Mutating an antibody against a bacterial helix-turn-helix regulator

The target is a bacterial helix-turn-helix transcriptional regulator: MNIKSKFGDRVRDLRKKQGLSQEKLAEKCKLHRTYIGIIERGEKNVCLENIEILAIALEVEIKDLF

The starting antibody Fv, numbered sequentially along each chain: VH: EVQLQQSGADLVKPGASVKLSCTASGFTFTRSVMHWVKQRPEQGLEWIGRIRPNDDSTKYDPKFQGKATITTDTSSNTAYLQLSSLTSEDTAVYYCASYDLTGPPFLQYWGQGTSVTVSS VL: DIQMTQSPASLSASVGETVTITCRASGNVFFFFAWYQQKQGKSPQLLVYSTDTLADGVPSRFSGSGSGTQYSLKINSLQPEDFGSYYCQHSYSLIWTFGGGTKLEIK

A model of the two together, with the target as the first chain:
Amino acid sequence: MNIKSKFGDRVRDLRKKQGLSQEKLAEKCKLHRTYIGIIERGEKNVCLENIEILAIALEVEIKDLF
Amino acid sequence: EVQLQQSGADLVKPGASVKLSCTASGFTFTRSVMHWVKQRPEQGLEWIGRIRPNDDSTKYDPKFQGKATITTDTSSNTAYLQLSSLTSEDTAVYYCASYDLTGPPFLQYWGQGTSVTVSS
Amino acid sequence: DIQMTQSPASLSASVGETVTITCRASGNVFFFFAWYQQKQGKSPQLLVYSTDTLADGVPSRFSGSGSGTQYSLKINSLQPEDFGSYYCQHSYSLIWTFGGGTKLEIK
Repeated sequence: MNIKSKFGDRVRDLRKKQGLSQEKLAEKCKLHRTYIGIIERGEKNVCLENIEILAIALEVEIKDLF
Repeated sequence: EVQLQQSGADLVKPGASVKLSCTASGFTFTRSVMHWVKQRPEQGLEWIGRIRPNDDSTKYDPKFQGKATITTDTSSNTAYLQLSSLTSEDTAVYYCASYDLTGPPFLQYWGQGTSVTVSS
Repeated sequence: DIQMTQSPASLSASVGETVTITCRASGNVFFFFAWYQQKQGKSPQLLVYSTDTLADGVPSRFSGSGSGTQYSLKINSLQPEDFGSYYCQHSYSLIWTFGGGTKLEIK
């Protein structure tokens, strides 16, 4: 399992634990829902700034996304 | 309608502790994030910390580490702020504030504030 | 931690004037930025969130703008009910920080 897949699985797990749909997480990040879907499927090499925005929107530390 | 109802004013002596409460209604408490904010007389707002009731995860401003303890009781939809080893610098109004995790991370709902006065 | 420097600390203005309050962050806070209004003796209220989105019930004479480290709140055509204190705040990091506040007084 590569880093994109591990990251995507972690984002999905945290999102679901908080009861957030992909659409709601996208709204919190000011990102498109499709982009959240691509990330969670491990299909995107996410830039550092978007990693940080995701951590903030999920209210975790960056390290918790890995 | 979301409402945050805070406990009444306290007059306390230096060195004592106080525990303030904030009872929430009108949203799912376990989907909320509960924050505490301090305002000294004629001063600005200071963020103390927050708790997520769904997992009791807490974060504090370093200035309040050791001074403040935030807890919840989900059976009563209540968040608590305990302040220890009180000094005159703890004399302030304390607000609880909140938002729903599904919404943007900003303090949309505010309690009415609880005045704490530390005097000898 | 990201520090917020808010200016001016106080401001006197007349009804009908346009004023601007600024806030500088010591690091990029992106859109995790808000303004709060606090009238004398009342709790703070969310005024603008996500940099430029008005909270429900806030008149269109209020507007927020900014990006990166520089943010502004503009109040067009001041009304008597607009006098009070204003605070900026970021929610970008694990530690949230308010600016020092701006007291807006009637001239």

All structures and effects described here come from computation, not from experiment.

Light Ser91, in CDR-L3, only grazes target Ile56. What does Ser91Tyr do to the starting design, our baseline?

Prediction: binding is about the same. The tyrosine also just grazes Ile56, so its ring seems to add no useful contact. The baseline stays.

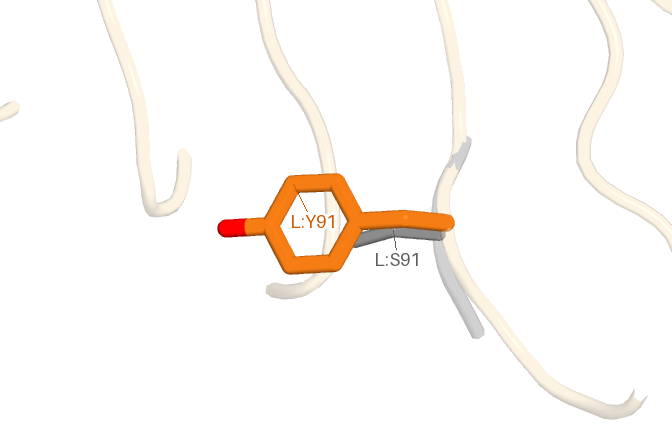
Light Ser91Tyr, with no target residue near enough to draw; close-ups show old side chains in gray, new ones in orange and target residues in blue. Each close-up shows one of several predicted models, with close polar atoms joined by dashes; the text goes by what most predictions agree on, which may be fewer bonds.

Heavy Tyr99, in CDR-H3, hydrogen-bonds to target Glu59. What happens with Tyr99His?

Prediction: binding is stronger. Histidine keeps the hydrogen bond and also packs against Glu59, probably because the smaller polar ring fits more snugly beside the acid. This design becomes the baseline.

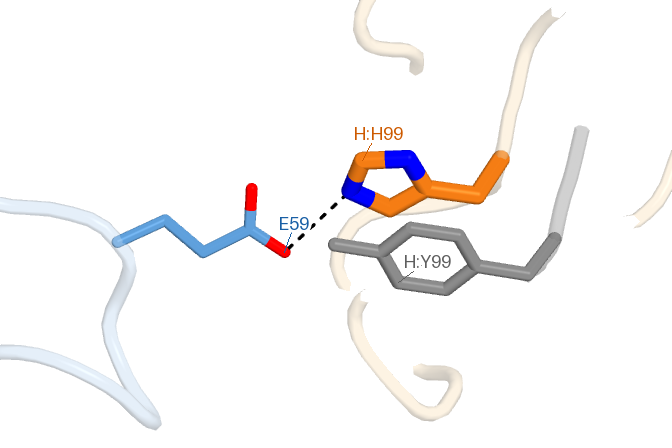
Heavy Tyr99His with target Glu59.

Light Phe30, in CDR-L1, rests on target Glu49, while light Ser93 brushes Ile56. How do Phe30Leu and Ser93Asp fare together?

Prediction: the effect is neutral. Leu30 packs on target Glu49 and Ile53, and Asp93 makes no lasting contact. Light Phe31 gains packing on Ile53, and light Asp52 a salt bridge to target Lys30, yet these bring no net benefit. Neither mutation is kept.

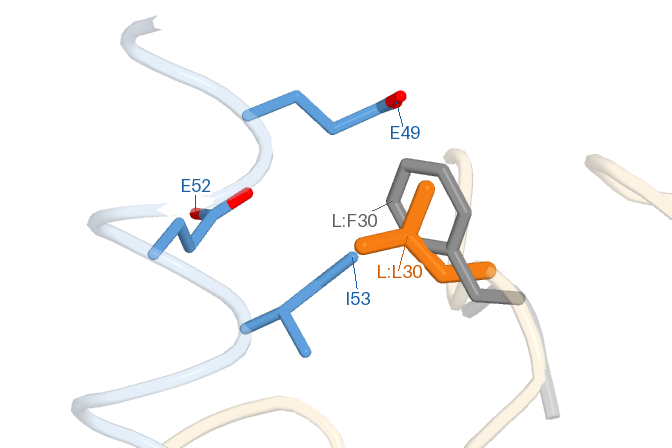
Light Phe30Leu with target Glu49, Glu52 and Ile53.

Heavy Thr102 packs against target Leu20, light Phe32 covers Ile53 and Ile56, and light Asp52 skims Lys30. What follows from heavy Thr102Asp with light Phe32Pro and Asp52Ser?

Prediction: binding is much weaker, and the baseline holds. Asp102 makes only glancing contacts, while Pro32 and Ser52 make no steady ones. Heavy His99 and Leu101 lose their hold on target Glu59, and new salt bridges to it from heavy Arg50 and Arg52 do not compensate. Lost hydrophobic packing is a likely cause, though no single mutation can be blamed.

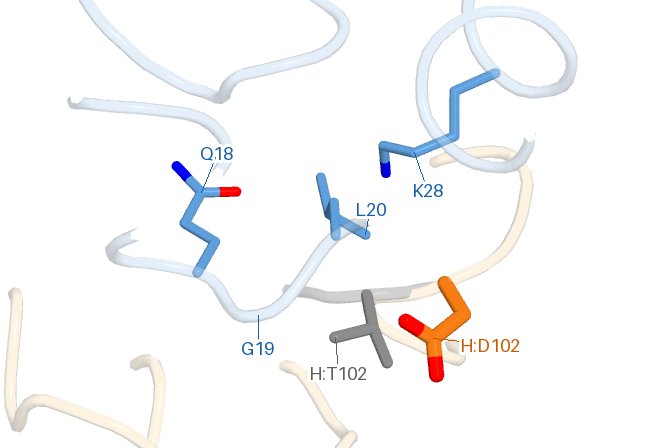
Heavy Thr102Asp with target Gln18, Gly19, Leu20 and Lys28.

Heavy Arg31, in CDR-H1, lightly touches target Gln18 and Gly19. Light Ser91 grazes Ile56, and light Leu94 packs on Glu61. What about heavy Arg31Lys with light Ser91His and Leu94Ser?

Prediction: the effect is negative, so all three are dropped. Lys31 and Ser94 lose contact, and His91 still only grazes Ile56. Leucine made the firmest contact of the three old residues, so its removal is the natural suspect.

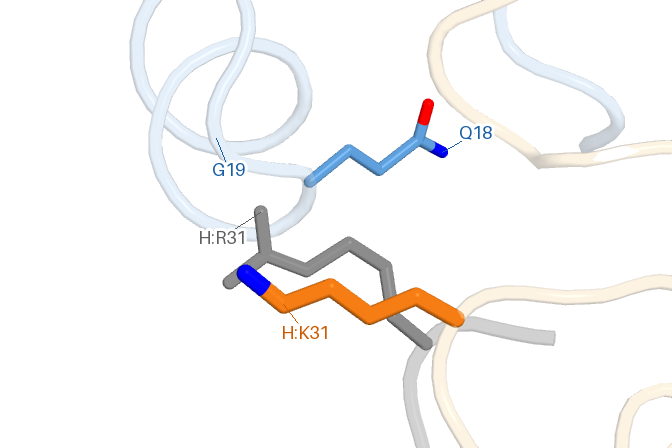
Heavy Arg31Lys with target Gln18 and Gly19.

Heavy Leu101 packs on target Gln18 and Glu59, and its backbone hydrogen-bonds to Lys28. Light Phe30 lies against Glu49. How does the baseline respond to heavy Leu101Trp and light Phe30Asn?

Prediction: binding weakens, and the pair is set aside. Trp101 retains only the Gln18 contact, heavy His99 stops packing on Glu59, and Asn30 merely brushes Ile53. The bulky indole may displace CDR-H3, and asparagine offers little nonpolar surface; either could matter.

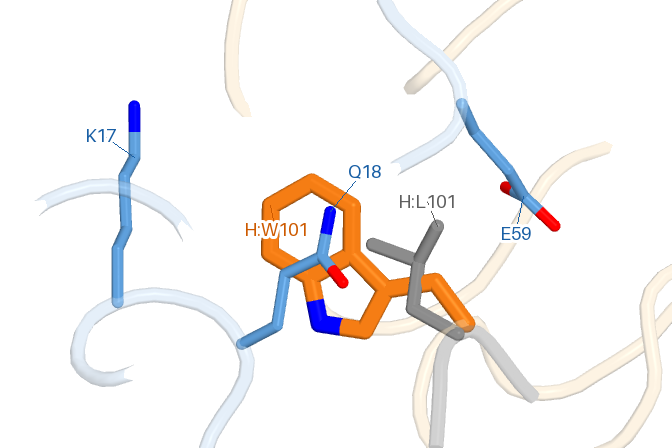
Heavy Leu101Trp with target Lys17, Gln18 and Glu59.

Heavy Pro104 has no steady contact with the target. Light Tyr92 hydrogen-bonds to target Glu52 and packs on both it and Ile56. Where do heavy Pro104Gln and light Tyr92Ser take us?

Prediction: binding is much stronger, giving a new baseline. Gln104 hydrogen-bonds to the backbone of target Glu27 and packs along Lys28. Ser92 barely reaches Ile56, but light Phe30 now packs on Glu52 and Ile56, and light Phe31 on Ile53, although heavy Leu101 loses its Glu59 packing. Removing the tyrosine may let Phe30 take over its patch. The credit cannot be divided between the mutations.

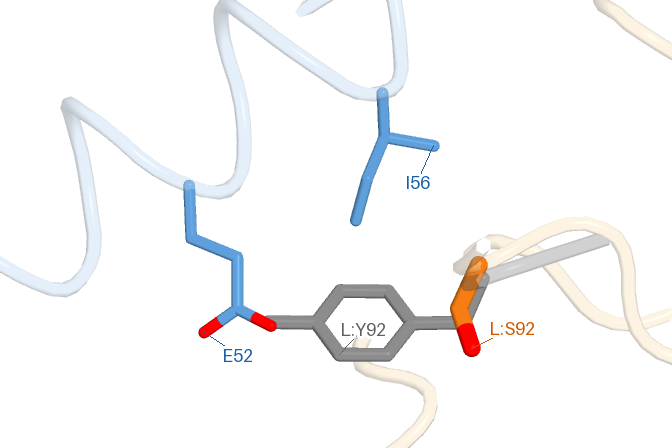
Light Tyr92Ser with target Glu52 and Ile56.

Heavy Arg31 still skims target Gln18 and Gly19, while light Thr53 and Ala55, in CDR-L2, make no lasting contact. What comes of heavy Arg31Gln with light Thr53Asn and Ala55Lys?

Prediction: binding is essentially unchanged, as is the baseline. Gln31 brushes Gln18, and neither light-chain replacement engages the target. These positions seem too peripheral to contribute much.

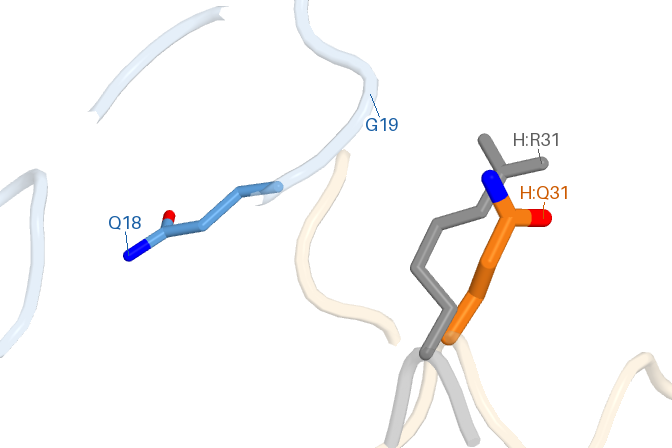
Heavy Arg31Gln with target Gln18 and Gly19.

Light Phe30 now spans target Glu49, Glu52, Ile53 and Ile56. What does Phe30Leu do on its own?

Prediction: binding is weaker, so phenylalanine stays. Leucine keeps the two glutamates but loses both isoleucines. The same mutation was tolerated alongside Ser93Asp, when light Tyr92 still covered Ile56. With that tyrosine gone, the larger ring at position 30 appears to matter more.

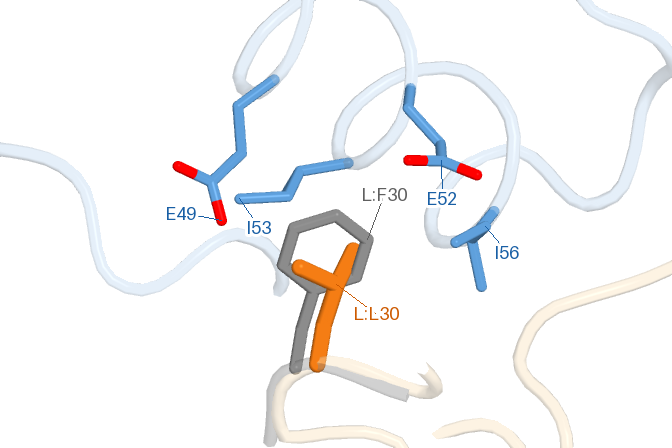
Light Phe30Leu with target Glu49, Glu52, Ile53 and Ile56.

Heavy Leu101 and Gly103 both hydrogen-bond through their backbones to target Lys28, and Leu101 also packs on Gln18. Light Phe32 sits on Ile53 and Ile56. What is the effect of heavy Leu101Pro and Gly103Ser with light Phe32Glu?

Prediction: it is strongly negative, and the baseline stands. The antibody cannot be placed reliably on the target, so its new contacts are unknown. Proline and serine both restrict the loop's backbone, and glutamate is a poor partner for isoleucines, but these explanations remain conjecture.

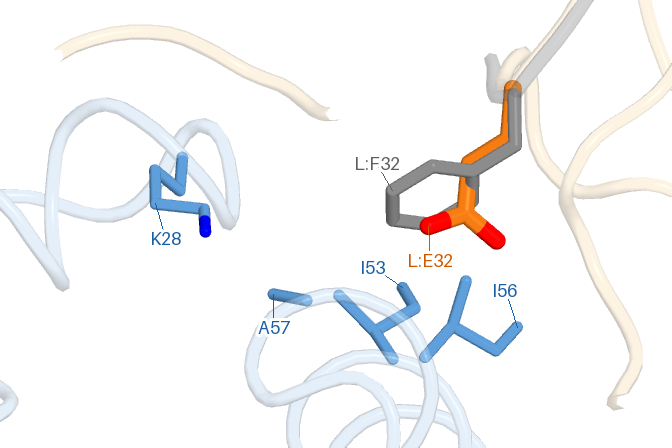
Light Phe32Glu, laid onto the earlier design's pose, with target Lys28, Ile53, Ile56 and Ala57.

Heavy Lys59, in CDR-H2, forms a salt bridge with target Glu61. Heavy Pro105 packs on Glu59, and light Leu94 on Glu59, Val60 and Glu61. What if we combine heavy Lys59Ala and Pro105Val with light Leu94Gln?

Prediction: binding becomes far weaker, and none is kept. Ala59 cannot form the salt bridge, Gln94 packs only on Glu61, and Val105 preserves the Glu59 contact. This acidic loop loses a countercharge and nonpolar cover together, which plausibly explains the drop.

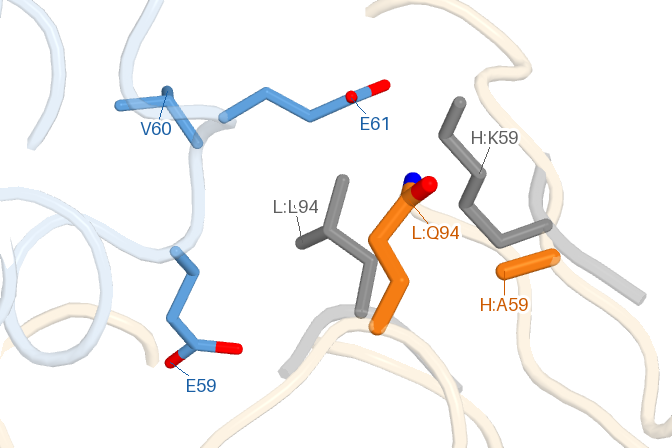
Light Leu94Gln and heavy Lys59Ala with target Glu59, Val60 and Glu61.

Heavy Val33 grazes target Glu59, heavy Arg52 hydrogen-bonds to that residue's backbone, and light Asn28 skims Glu49. How do heavy Val33Phe and Arg52Lys fare with light Asn28Asp?

Prediction: the effect is strongly negative, leaving the baseline in place. Phe33 packs on Glu59, but Lys52 loses contact and Asp28 brings a negative charge close to Glu49. The missing hydrogen bond and the repulsion could both contribute.

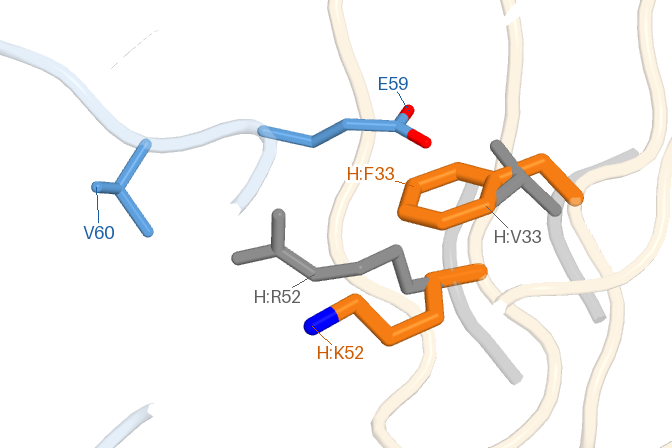
Heavy Arg52Lys and Val33Phe with target Glu59 and Val60.

Heavy Asp100 has no steady contact, light Ser91 grazes target Ile56, and light Trp96 just reaches Glu59. What do heavy Asp100Leu and light Ser91Val and Trp96Arg do together?

Prediction: the effect is positive, and all three enter the baseline. Arg96 forms a salt bridge with Glu59, and Val91 packs on Ile56, as neither tyrosine nor histidine did. Heavy Val33 and Arg50 also gain contacts with Glu59, while light Phe30 lets go of Ile56 and Leu100 stays out of contact. Pairing charge with charge and hydrocarbon with hydrocarbon probably helps, though no mutation is tested alone.

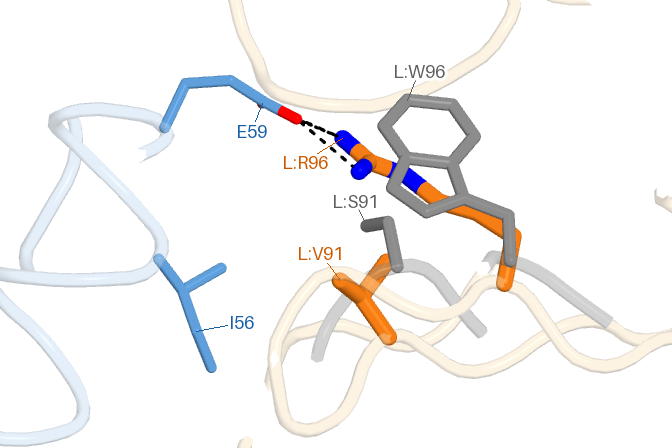
Light Ser91Val and Trp96Arg with target Ile56 and Glu59.

Heavy Arg31 brushes target Lys17, Gln18 and Gly19, and light Leu94 lies across Glu59, Val60 and Glu61. What happens with heavy Arg31Lys and light Leu94Tyr?

Prediction: binding is weaker, so the baseline remains. Lys31 loses contact, and Tyr94 only skims target Glu52 and Ile62. Heavy Arg50 and Arg52 lose contacts with Glu59, despite some gains elsewhere, including a backbone hydrogen bond from light Ser93 to target Glu52. Tyrosine seems to fit this loop less well than leucine.

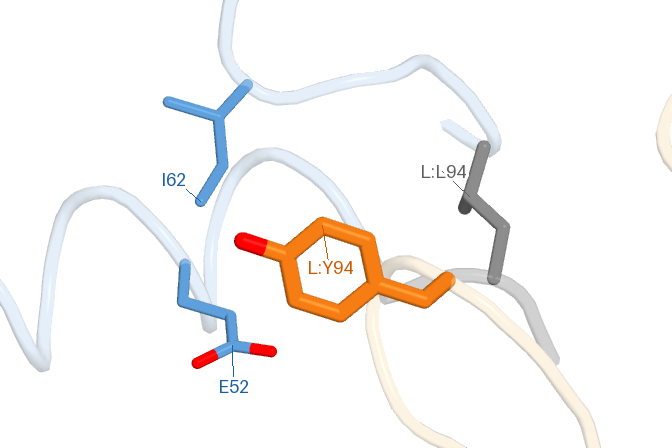
Light Leu94Tyr, with the old binder laid onto the new pose, beside target Glu52 and Ile62.

Heavy Arg31 retains its faint contacts with target Lys17, Gln18 and Gly19. What does Arg31Gly do alone?

Prediction: there is no clear change, and the baseline is kept. Glycine makes no steady contact, so the arginine appears dispensable. This points toward light position 94 in the two designs containing Arg31Lys, although lysine itself is never isolated.

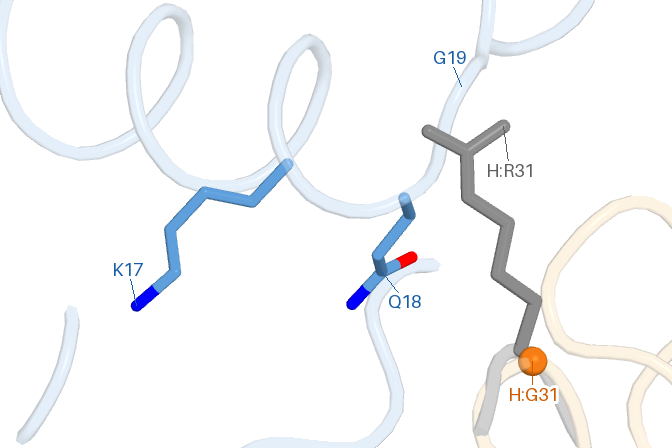
Heavy Arg31Gly with target Lys17, Gln18 and Gly19.

The best design overall carries heavy Tyr99His, Asp100Leu and Pro104Gln with light Ser91Val, Tyr92Ser and Trp96Arg. Its modelled interface is confident, and its predicted binding is much stronger than the starting design's.

Its sequence is: VH: EVQLQQSGADLVKPGASVKLSCTASGFTFTRSVMHWVKQRPEQGLEWIGRIRPNDDSTKYDPKFQGKATITTDTSSNTAYLQLSSLTSEDTAVYYCASHLLTGQPFLQYWGQGTSVTVSS VL: DIQMTQSPASLSASVGETVTITCRASGNVFFFFAWYQQKQGKSPQLLVYSTDTLADGVPSRFSGSGSGTQYSLKINSLQPEDFGSYYCQHVSSLIRTFGGGTKLEIK

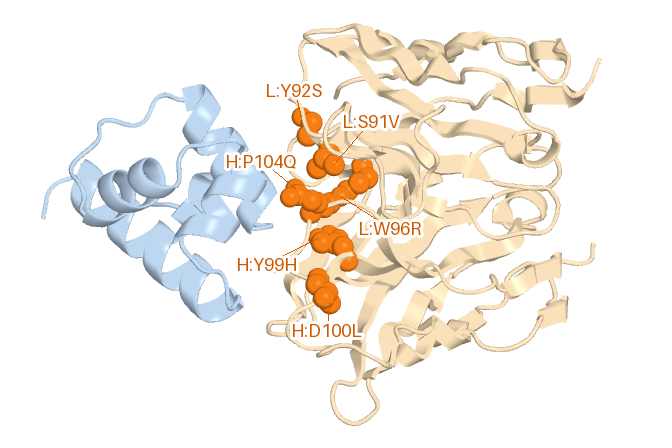
The whole final complex, with the target pale blue, the antibody pale orange and side chains that differ from the start as orange spheres.

What, then, does this target want? Around target Glu59 and Glu61, the predictions favor positive charges and hydrogen-bond donors: heavy Arg50, Arg52, Lys59 and His99, and light Arg96, with light Leu94 packed across the loop. On target Ile53 and Ile56 they favor nonpolar cover from light Phe30, Phe31 and Phe32 and the compact Val91, alongside a small residue at light 92. Target Lys28 is held by the backbones of heavy Leu101 and Gly103 and by packing from Gln104, while heavy Thr102 covers Leu20 and light Ser50 and Asp52 engage Lys30.

The predictions argue against shrinking light Phe30 once Tyr92 is gone. More tentatively, since these mutations come in groups, they disfavor replacing light Phe32 or Leu94, putting tryptophan or proline at heavy 101, removing the basic partners of the acidic loop, and placing an acid beside target Glu49 or Leu20.